# Reading the interface between a nanobody and a bacterial acylphosphatase

The starting design was a 116-residue nanobody (VHH) modelled against a bacterial acylphosphatase. Nothing was measured in a laboratory: the structures were predicted, and each effect was judged from a computed assessment of the interface.

Target sequence: MAERRCWFVSGRVQGVWFRECTRREAERLGGLTGWVKNLPDGRVQVLAEGATDRLDALRLFLGEGPDLAAVERVMEASPPTTAGLEGFRVTG

Starting design: QVQLQESGGGLVQPGGSLRLSCAASGDVLSILALGWYRQSPGKQRELVATINVVTGRVHVYSVKGRFTISRENAKNAWYLQMNSLKPEDTGVYYCHAELKLAPDSWGQGTQVTVSS

Predicted complex (target, then binder):
Amino acid sequence: MAERRCWFVSGRVQGVWFRECTRREAERLGGLTGWVKNLPDGRVQVLAEGATDRLDALRLFLGEGPDLAAVERVMEASPPTTAGLEGFRVTG
Amino acid sequence: QVQLQESGGGLVQPGGSLRLSCAASGDVLSILALGWYRQSPGKQRELVATINVVTGRVHVYSVKGRFTISRENAKNAWYLQMNSLKPEDTGVYYCHAELKLAPDSWGQGTQVTVSS
Repeated sequence: MAERRCWFVSGRVQGVWFRECTRREAERLGGLTGWVKNLPDGRVQVLAEGATDRLDALRLFLGEGPDLAAVERVMEASPPTTAGLEGFRVTG
Repeated sequence: QVQLQESGGGLVQPGGSLRLSCAASGDVLSILALGWYRQSPGKQRELVATINVVTGRVHVYSVKGRFTISRENAKNAWYLQMNSLKPEDTGVYYCHAELKLAPDSWGQGTQVTVSS
């Protein structure tokens, strides 16, 4: 069954390729749609939809981040109501 | 929006050098990080070198000091100096910009071929 989750990632996570690396990990895991974007407050927001095991794996990646990042916190939040998710994209 | 235009690719013998250039136009103040990726035949695009615009921090991947990235702020341009080139450096090189609140910008790519 597909599930939708939303995360906010805090730390040194902008300007360190976090968004592109997240997109690549979602593609590597497969079966995930959604997006990743920067927020004006310095955080990164991730929306993902897919099977629970794929979402769990993506969540583990978010806590680690790419080499240049320093992740301090990953907070799960209610997912926004967005229709028409196609692929996994860097949106902002 | 930011547009990126590469130049400087070509054919070179092993041990030779090339300098790739990338010129940015448009909303250049939105750039957070800039750099270069490459794609070898049959492989995924990989990050080669980057400059964080806010901190000035430079990072160069997996080329053991043979490549240097630099930036010319007045021209909104950055460069990849590639020395001691090897056949494994062959690929399409893309300049790349990570933008504040927009998707990343990519150049069209420039071919680098290192062969006898």

Numbering runs sequentially along each chain and follows no antibody scheme. The binder sat over a target loop containing G15, V16 and W17, and over the helix that follows it. Binder A33 (CDR1), Y37 (framework), T50 (CDR2) and H96 (CDR3) gathered around target W17. Further along CDR3, E98 hydrogen-bonded to the loop's backbone and formed a salt bridge with target R19, while the next residues reached target N38 and V90.

Each mutant was made from, and compared with, the working design, meaning the best design up to that point.

## 1. A to Y at position 33

The A33Y mutant's predicted affinity for the target decreased. In CDR1, alanine had packed its methyl group against target W17, whereas tyrosine gave no reliable pose. An aromatic ring may have needed more room than this spot offered. The substitution was dropped.

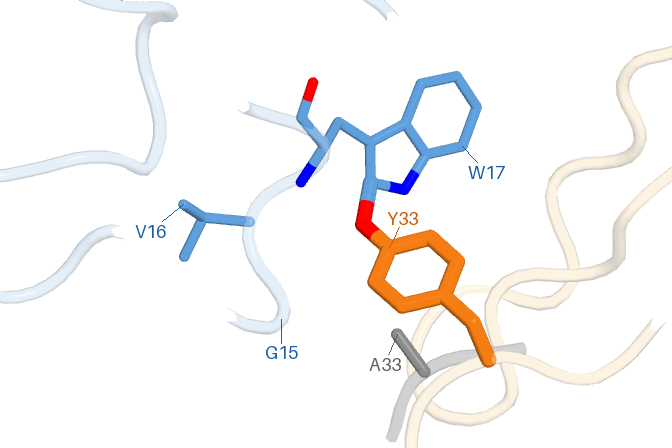
A33Y near target G15, V16 and W17, with the old side chain in gray, the new one in orange and target residues in blue. Here and below, any dashes link polar atoms that lie close in one sampled model; the discussion ignores those that don't recur across predictions.

## 2. D to N at position 104

The predicted consequence of D104N was strengthened binding. This CDR3 aspartate had formed a salt bridge with target R19, but also lay near the negative charge of target E20. Asparagine, similar in shape but neutral, only brushed these residues and target V90. Elsewhere, binder T50 gained a hydrogen bond to target W17, and binder E98 packed against that ring. Relieving the repulsion apparently outweighed losing the salt bridge. This mutant became the working design.

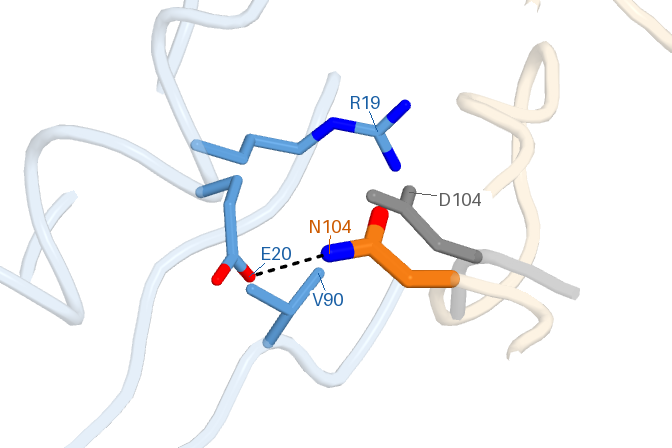
D104N beside target R19, E20 and V90.

## 3. A to G at position 102

With A102G, the binder was expected to bind the target far worse. The backbone of this CDR3 alanine had hydrogen-bonded to target R19, and the mutant could not be placed with confidence. Glycine can make the same bond, so its extra flexibility may instead have unsettled the loop. Alanine stayed.

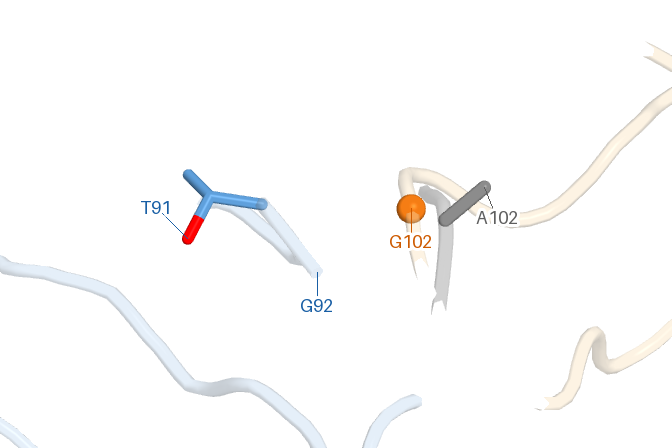
A102G with target T91 and G92.

## 4. T to Q at position 50

Predicted binding after T50Q was much weaker. In CDR2, threonine had both packed on target W17 and hydrogen-bonded to it, while glutamine left the pose uncertain. Glutamine is also polar, so its greater length and flexibility were the likelier problem. Threonine was retained.

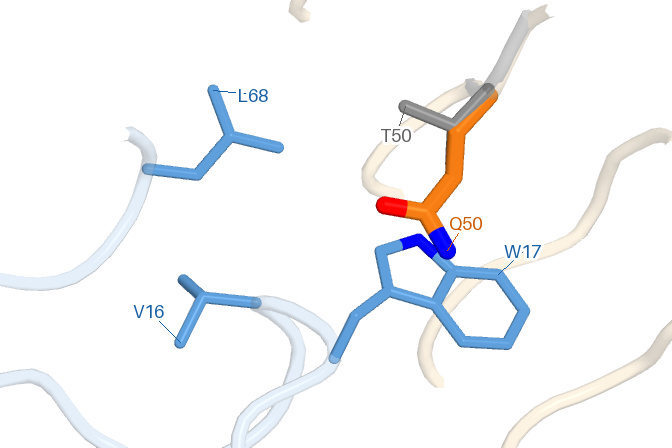
T50Q, laid onto the earlier design's pose, with target V16, W17 and L68.

## 5. A to V at position 33 and A to L at position 102

Introducing A33V and A102L into the binder sharply lowered its predicted affinity. The alanines had supplied packing on target W17 and a backbone hydrogen bond to target R19, respectively, and no dependable pose emerged without them. Both replacements added bulk, which suggested crowding, but the blame could not be assigned to either. Both were discarded.

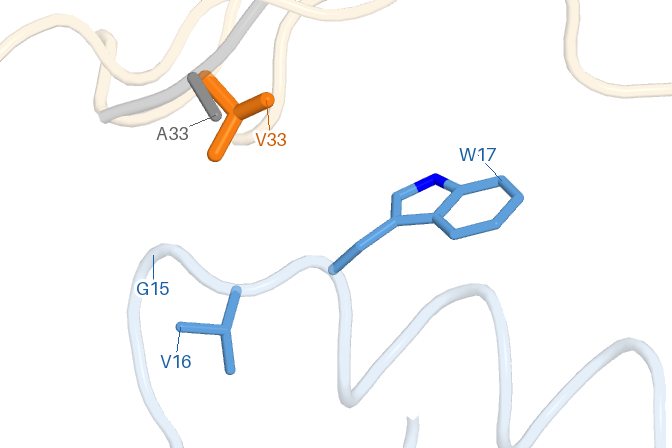
A33V near target G15, V16 and W17.

## 6. H to V at position 96

The H96V mutant's computed affinity increased greatly. Histidine, at the base of CDR3, had lain against target W17 and E20, whereas valine packed only on W17. Binder L32 also gained packing on target Q14, and binder P103 on target V90. A nonpolar side chain plausibly suited the tryptophan's broad ring better than a polar imidazole did. V96 joined N104 in the working design.

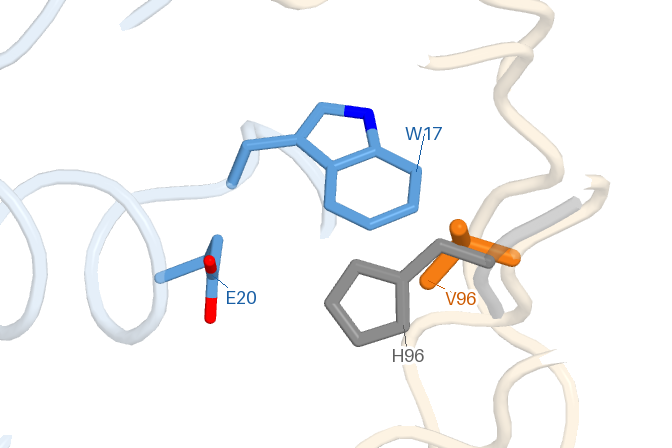
H96V beside target W17 and E20.

## 7. N to R at position 104

The modelled consequence of N104R was severely weakened binding. Asparagine had grazed target W17, R19, E20 and V90, and arginine yielded no trustworthy pose. Although a positive charge might have paired with target E20, it would also have approached target R19. With acidic and basic neighbours side by side, this position seemed to prefer no charge. N104 remained.

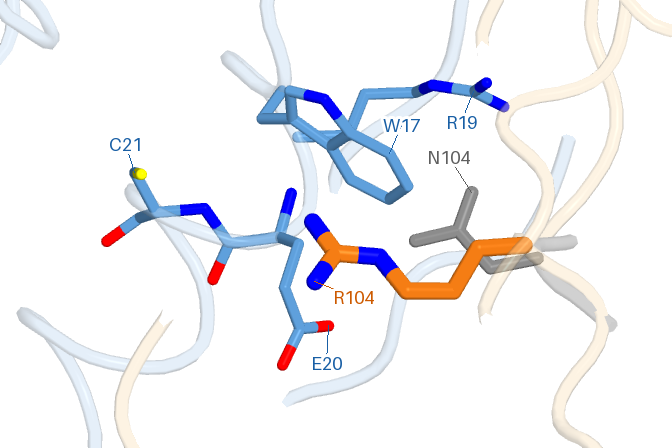
N104R, laid onto the earlier design's pose, with target W17, R19, E20 and C21.

## 8. R to K at position 57

With R57K, the binder was predicted to bind about equally well. This CDR2 arginine had sat near the like charge of target R12, while lysine made no lasting target contact. The hydrogen bond from binder N52 to the target G15 backbone also disappeared. Either these changes offset each other or neither mattered much. The working design was unchanged.

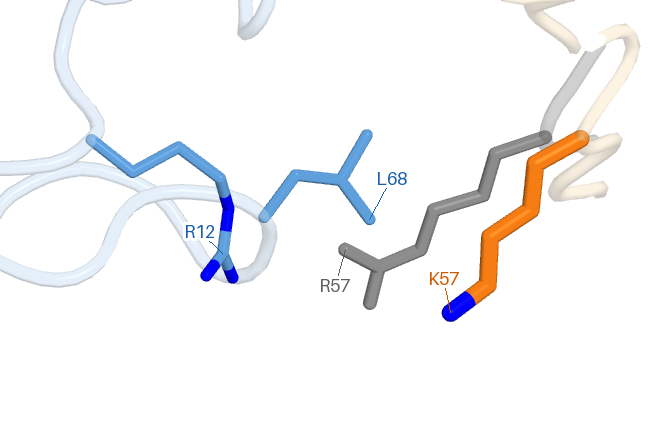
R57K with target R12 and L68.

## 9. V to H at position 96 and K to R at position 100

Computed binding after V96H and K100R was much weaker. Histidine again touched target W17 and E20, and arginine kept the backbone hydrogen bond that lysine had made to target N38. Binder L47 lost its packing on target W17, as did binder P103 on target V90. Undoing the valine of mutant 6 probably explained much of the drop, although K100R was never tested alone. Neither was kept.

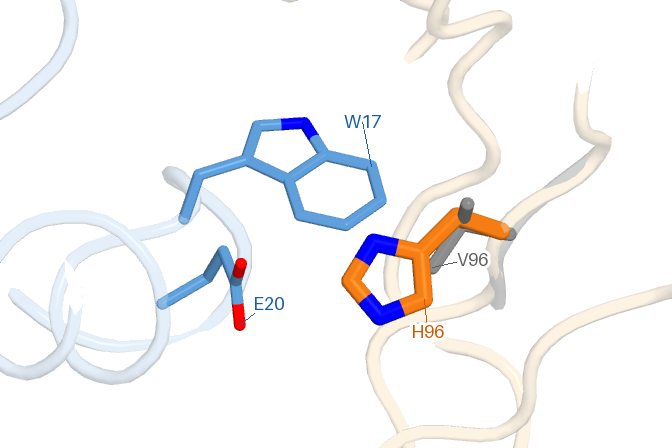
V96H beside target W17 and E20.

## 10. V to M at position 96 and N to Y at position 104

Introducing V96M and N104Y left the predicted affinity about where it was. Methionine kept the packing on target W17 and extended to E20. Tyrosine replaced asparagine's glancing contacts with packing on target W17, R19, E20 and V90, plus a hydrogen bond to the E20 backbone.

Other contacts shifted: binder Y37 gained a hydrogen bond to target W17, for example, while binder T50 lost its own. Larger uncharged residues could therefore fit here, at least together, but their added contacts brought no net benefit. The pair was not adopted.

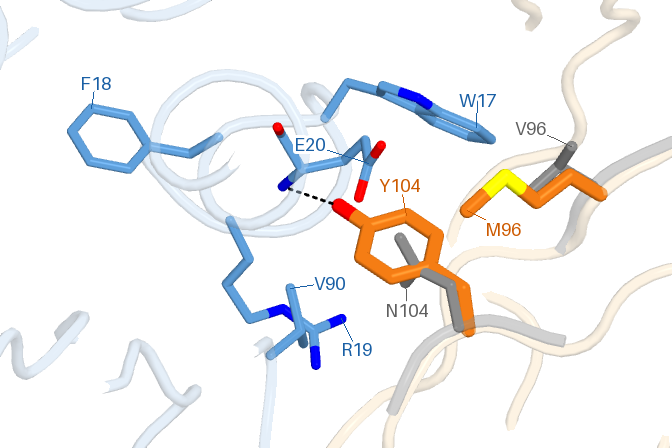
N104Y and V96M among target W17, F18, R19, E20 and V90.

## 11. R to V at position 57 and N to S at position 104

The R57V and N104S mutant's expected affinity was essentially maintained. Valine removed the positive charge near target R12 and found no stable contact of its own. Serine, like asparagine, only skimmed the target, here at W17 and V90. This fitted the idea that position 104 accepted varied neutral residues. The working design stood.

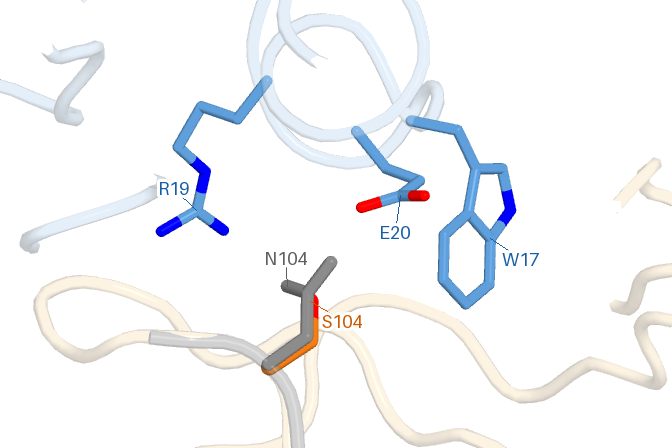
N104S near target W17, R19 and E20.

## 12. N to D at position 52

The predicted consequence of N52D was largely preserved binding. Asparagine in CDR2 had hydrogen-bonded to the target G15 backbone, whereas aspartate held no consistent contact. Binder R57 also no longer sat close to target R12. As in mutant 8, the hydrogen bond appeared dispensable, though eased repulsion could have masked a cost. N52 stayed.

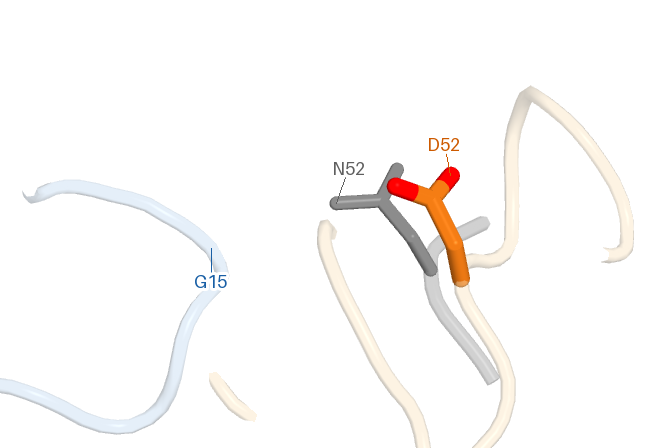
N52D near target G15.

## 13. L to V at position 34

With L34V, the binder was expected to bind about as well as before. Both side chains at this CDR1 position made only marginal contact with target W17, so shortening it probably changed little at the interface. The close approach of binder R57 to target R12 again vanished without evident gain. Leucine was kept.

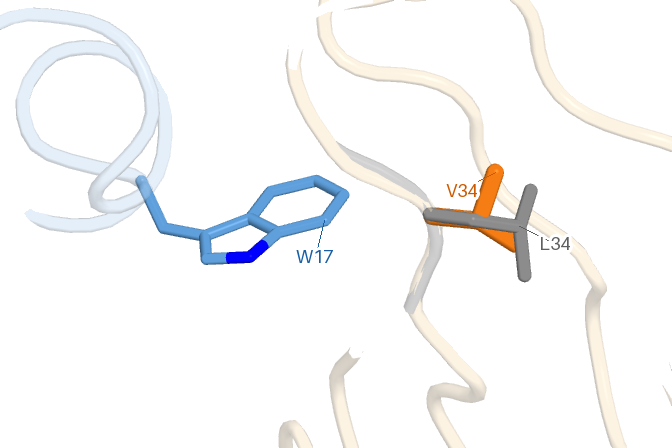
L34V near target W17.

## 14. T to K at position 50

Modelled binding after T50K was far weaker. Lysine still packed on target W17 and reached L68, but lacked threonine's hydrogen bond to W17, and binder Y37 lost contact with target E20. Mutant 10 had lost that hydrogen bond without a net penalty. Together with T50Q, this suggested that long side chains fitted poorly here, with lysine's charge perhaps adding a cost between hydrophobic residues. The substitution was rejected.

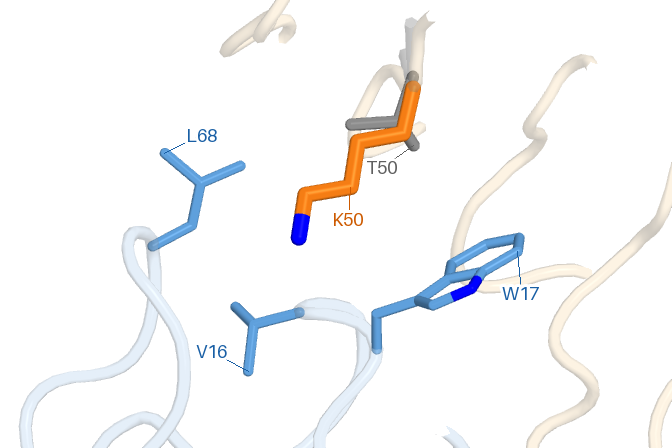
T50K with target V16, W17 and L68.

## 15. V to K at position 58 and P to D at position 103

Introducing V58K and P103D raised the predicted affinity. Position 58, in CDR2, had no persistent target contact with either residue. In CDR3, proline had packed on target V90 and T91. Aspartate kept the V90 contact and formed a salt bridge with target R23, despite lying near target E20.

Binder N104 gained a hydrogen bond to target E20, while binder Y37 lost its packing there and binder L101 drew away from target L39 and P40. The new polar contacts offered a plausible explanation, but neither substitution was tested alone. Both entered the working design.

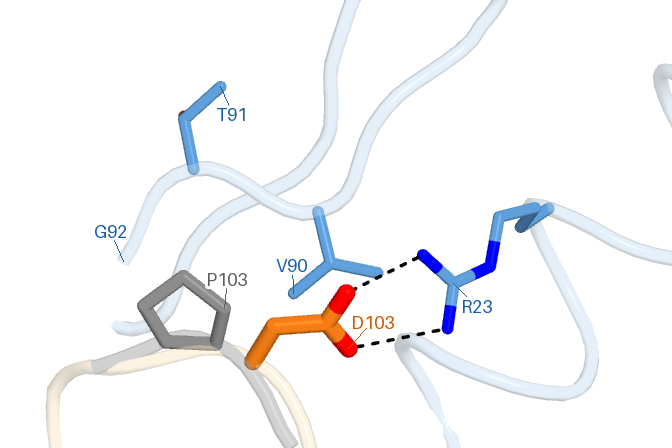
P103D with target R23, V90, T91 and G92.

## 16. E to D at position 98 and L to W at position 99

The E98D and L99W mutant's predicted affinity fell steeply. The shorter aspartate kept the salt bridge with target R19, the backbone bonds to V16 and W17, and the packing on W17. However, it lost glutamate's hydrogen bond and packing at target G15, and binder N52 also let go of G15.

Tryptophan kept leucine's backbone bond to target R19 and added one to N38. A looser hold on the target loop may have been responsible, but the bulky tryptophan could also have contributed. Neither was carried forward.

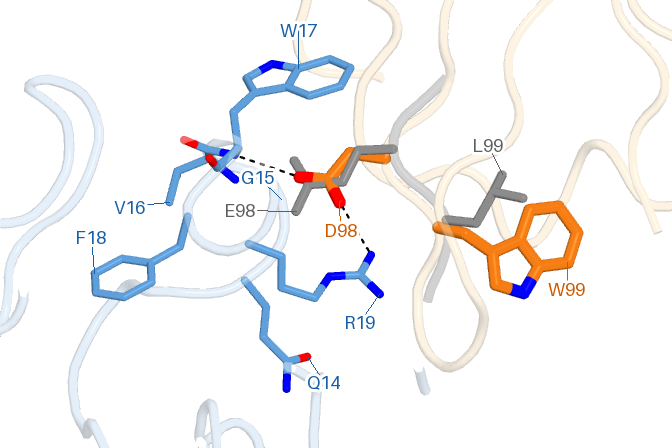
E98D and L99W beside target Q14, G15, V16, W17, F18 and R19.

## 17. D to E at position 103

The computed consequence of D103E was weakened binding. Glutamate packed on target V90 and T91 but lost aspartate's salt bridge with target R23, and binder N104 lost its hydrogen bond to target E20. New contacts, including a hydrogen bond from binder Q44 to target E27, did not compensate. Since the charge was unchanged, the longer side chain probably misplaced it. D103 was retained.

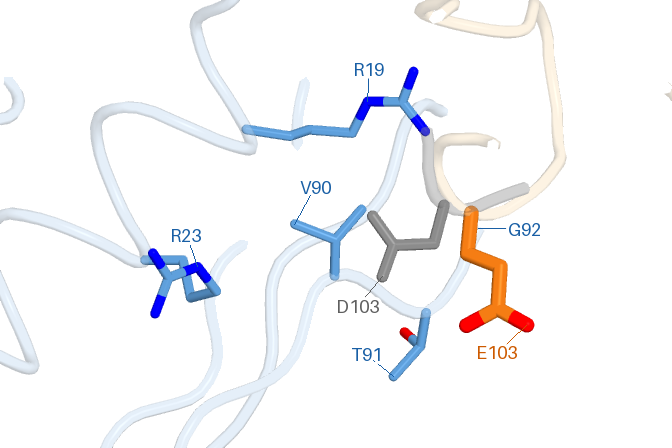
D103E with target R19, R23, V90, T91 and G92.

## The final design

The best design was mutant 15, carrying V58K, H96V, P103D and D104N. It had a confidently modelled interface and was predicted to bind far better than the starting design.

Final design: QVQLQESGGGLVQPGGSLRLSCAASGDVLSILALGWYRQSPGKQRELVATINVVTGRKHVYSVKGRFTISRENAKNAWYLQMNSLKPEDTGVYYCVAELKLADNSWGQGTQVTVSS

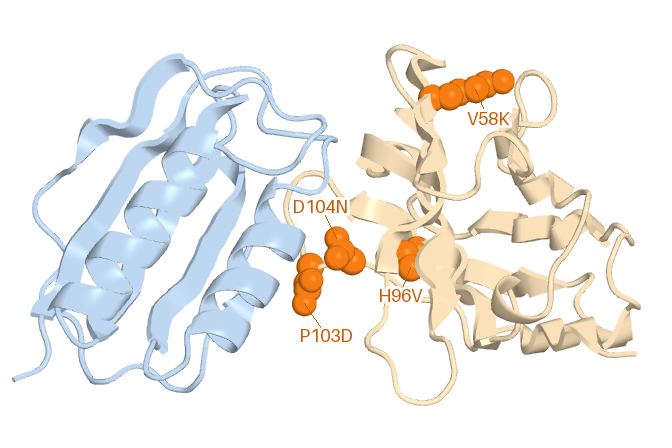
The final complex, with the target in pale blue, the binder in pale orange and side chains that differ from the start as orange spheres.

## What this target wants from a binder

The predictions favored a close fit around target W17, formed by binder A33, Y37, L47, T50, V96 and E98. They preferred a small residue at 33, threonine over longer side chains at 50, and a nonpolar residue over histidine at 96.

Along CDR3, they favored keeping E98, which gripped the target loop's backbone and paired with target R19, and A102, whose backbone also bonded to R19. Near the target helix, the preferred arrangement was aspartate at 103, paired with target R23, and an uncharged residue at 104, beside target R19 and E20. The substitutions tried at binder positions 34, 52 and 57 made little difference.

The models argued against a bulky ring at 33, glutamine or lysine at 50, glycine at 102, glutamate at 103 and either charge at 104. Overall, they rewarded well-fitting side chains and well-placed charges more than additional contacts.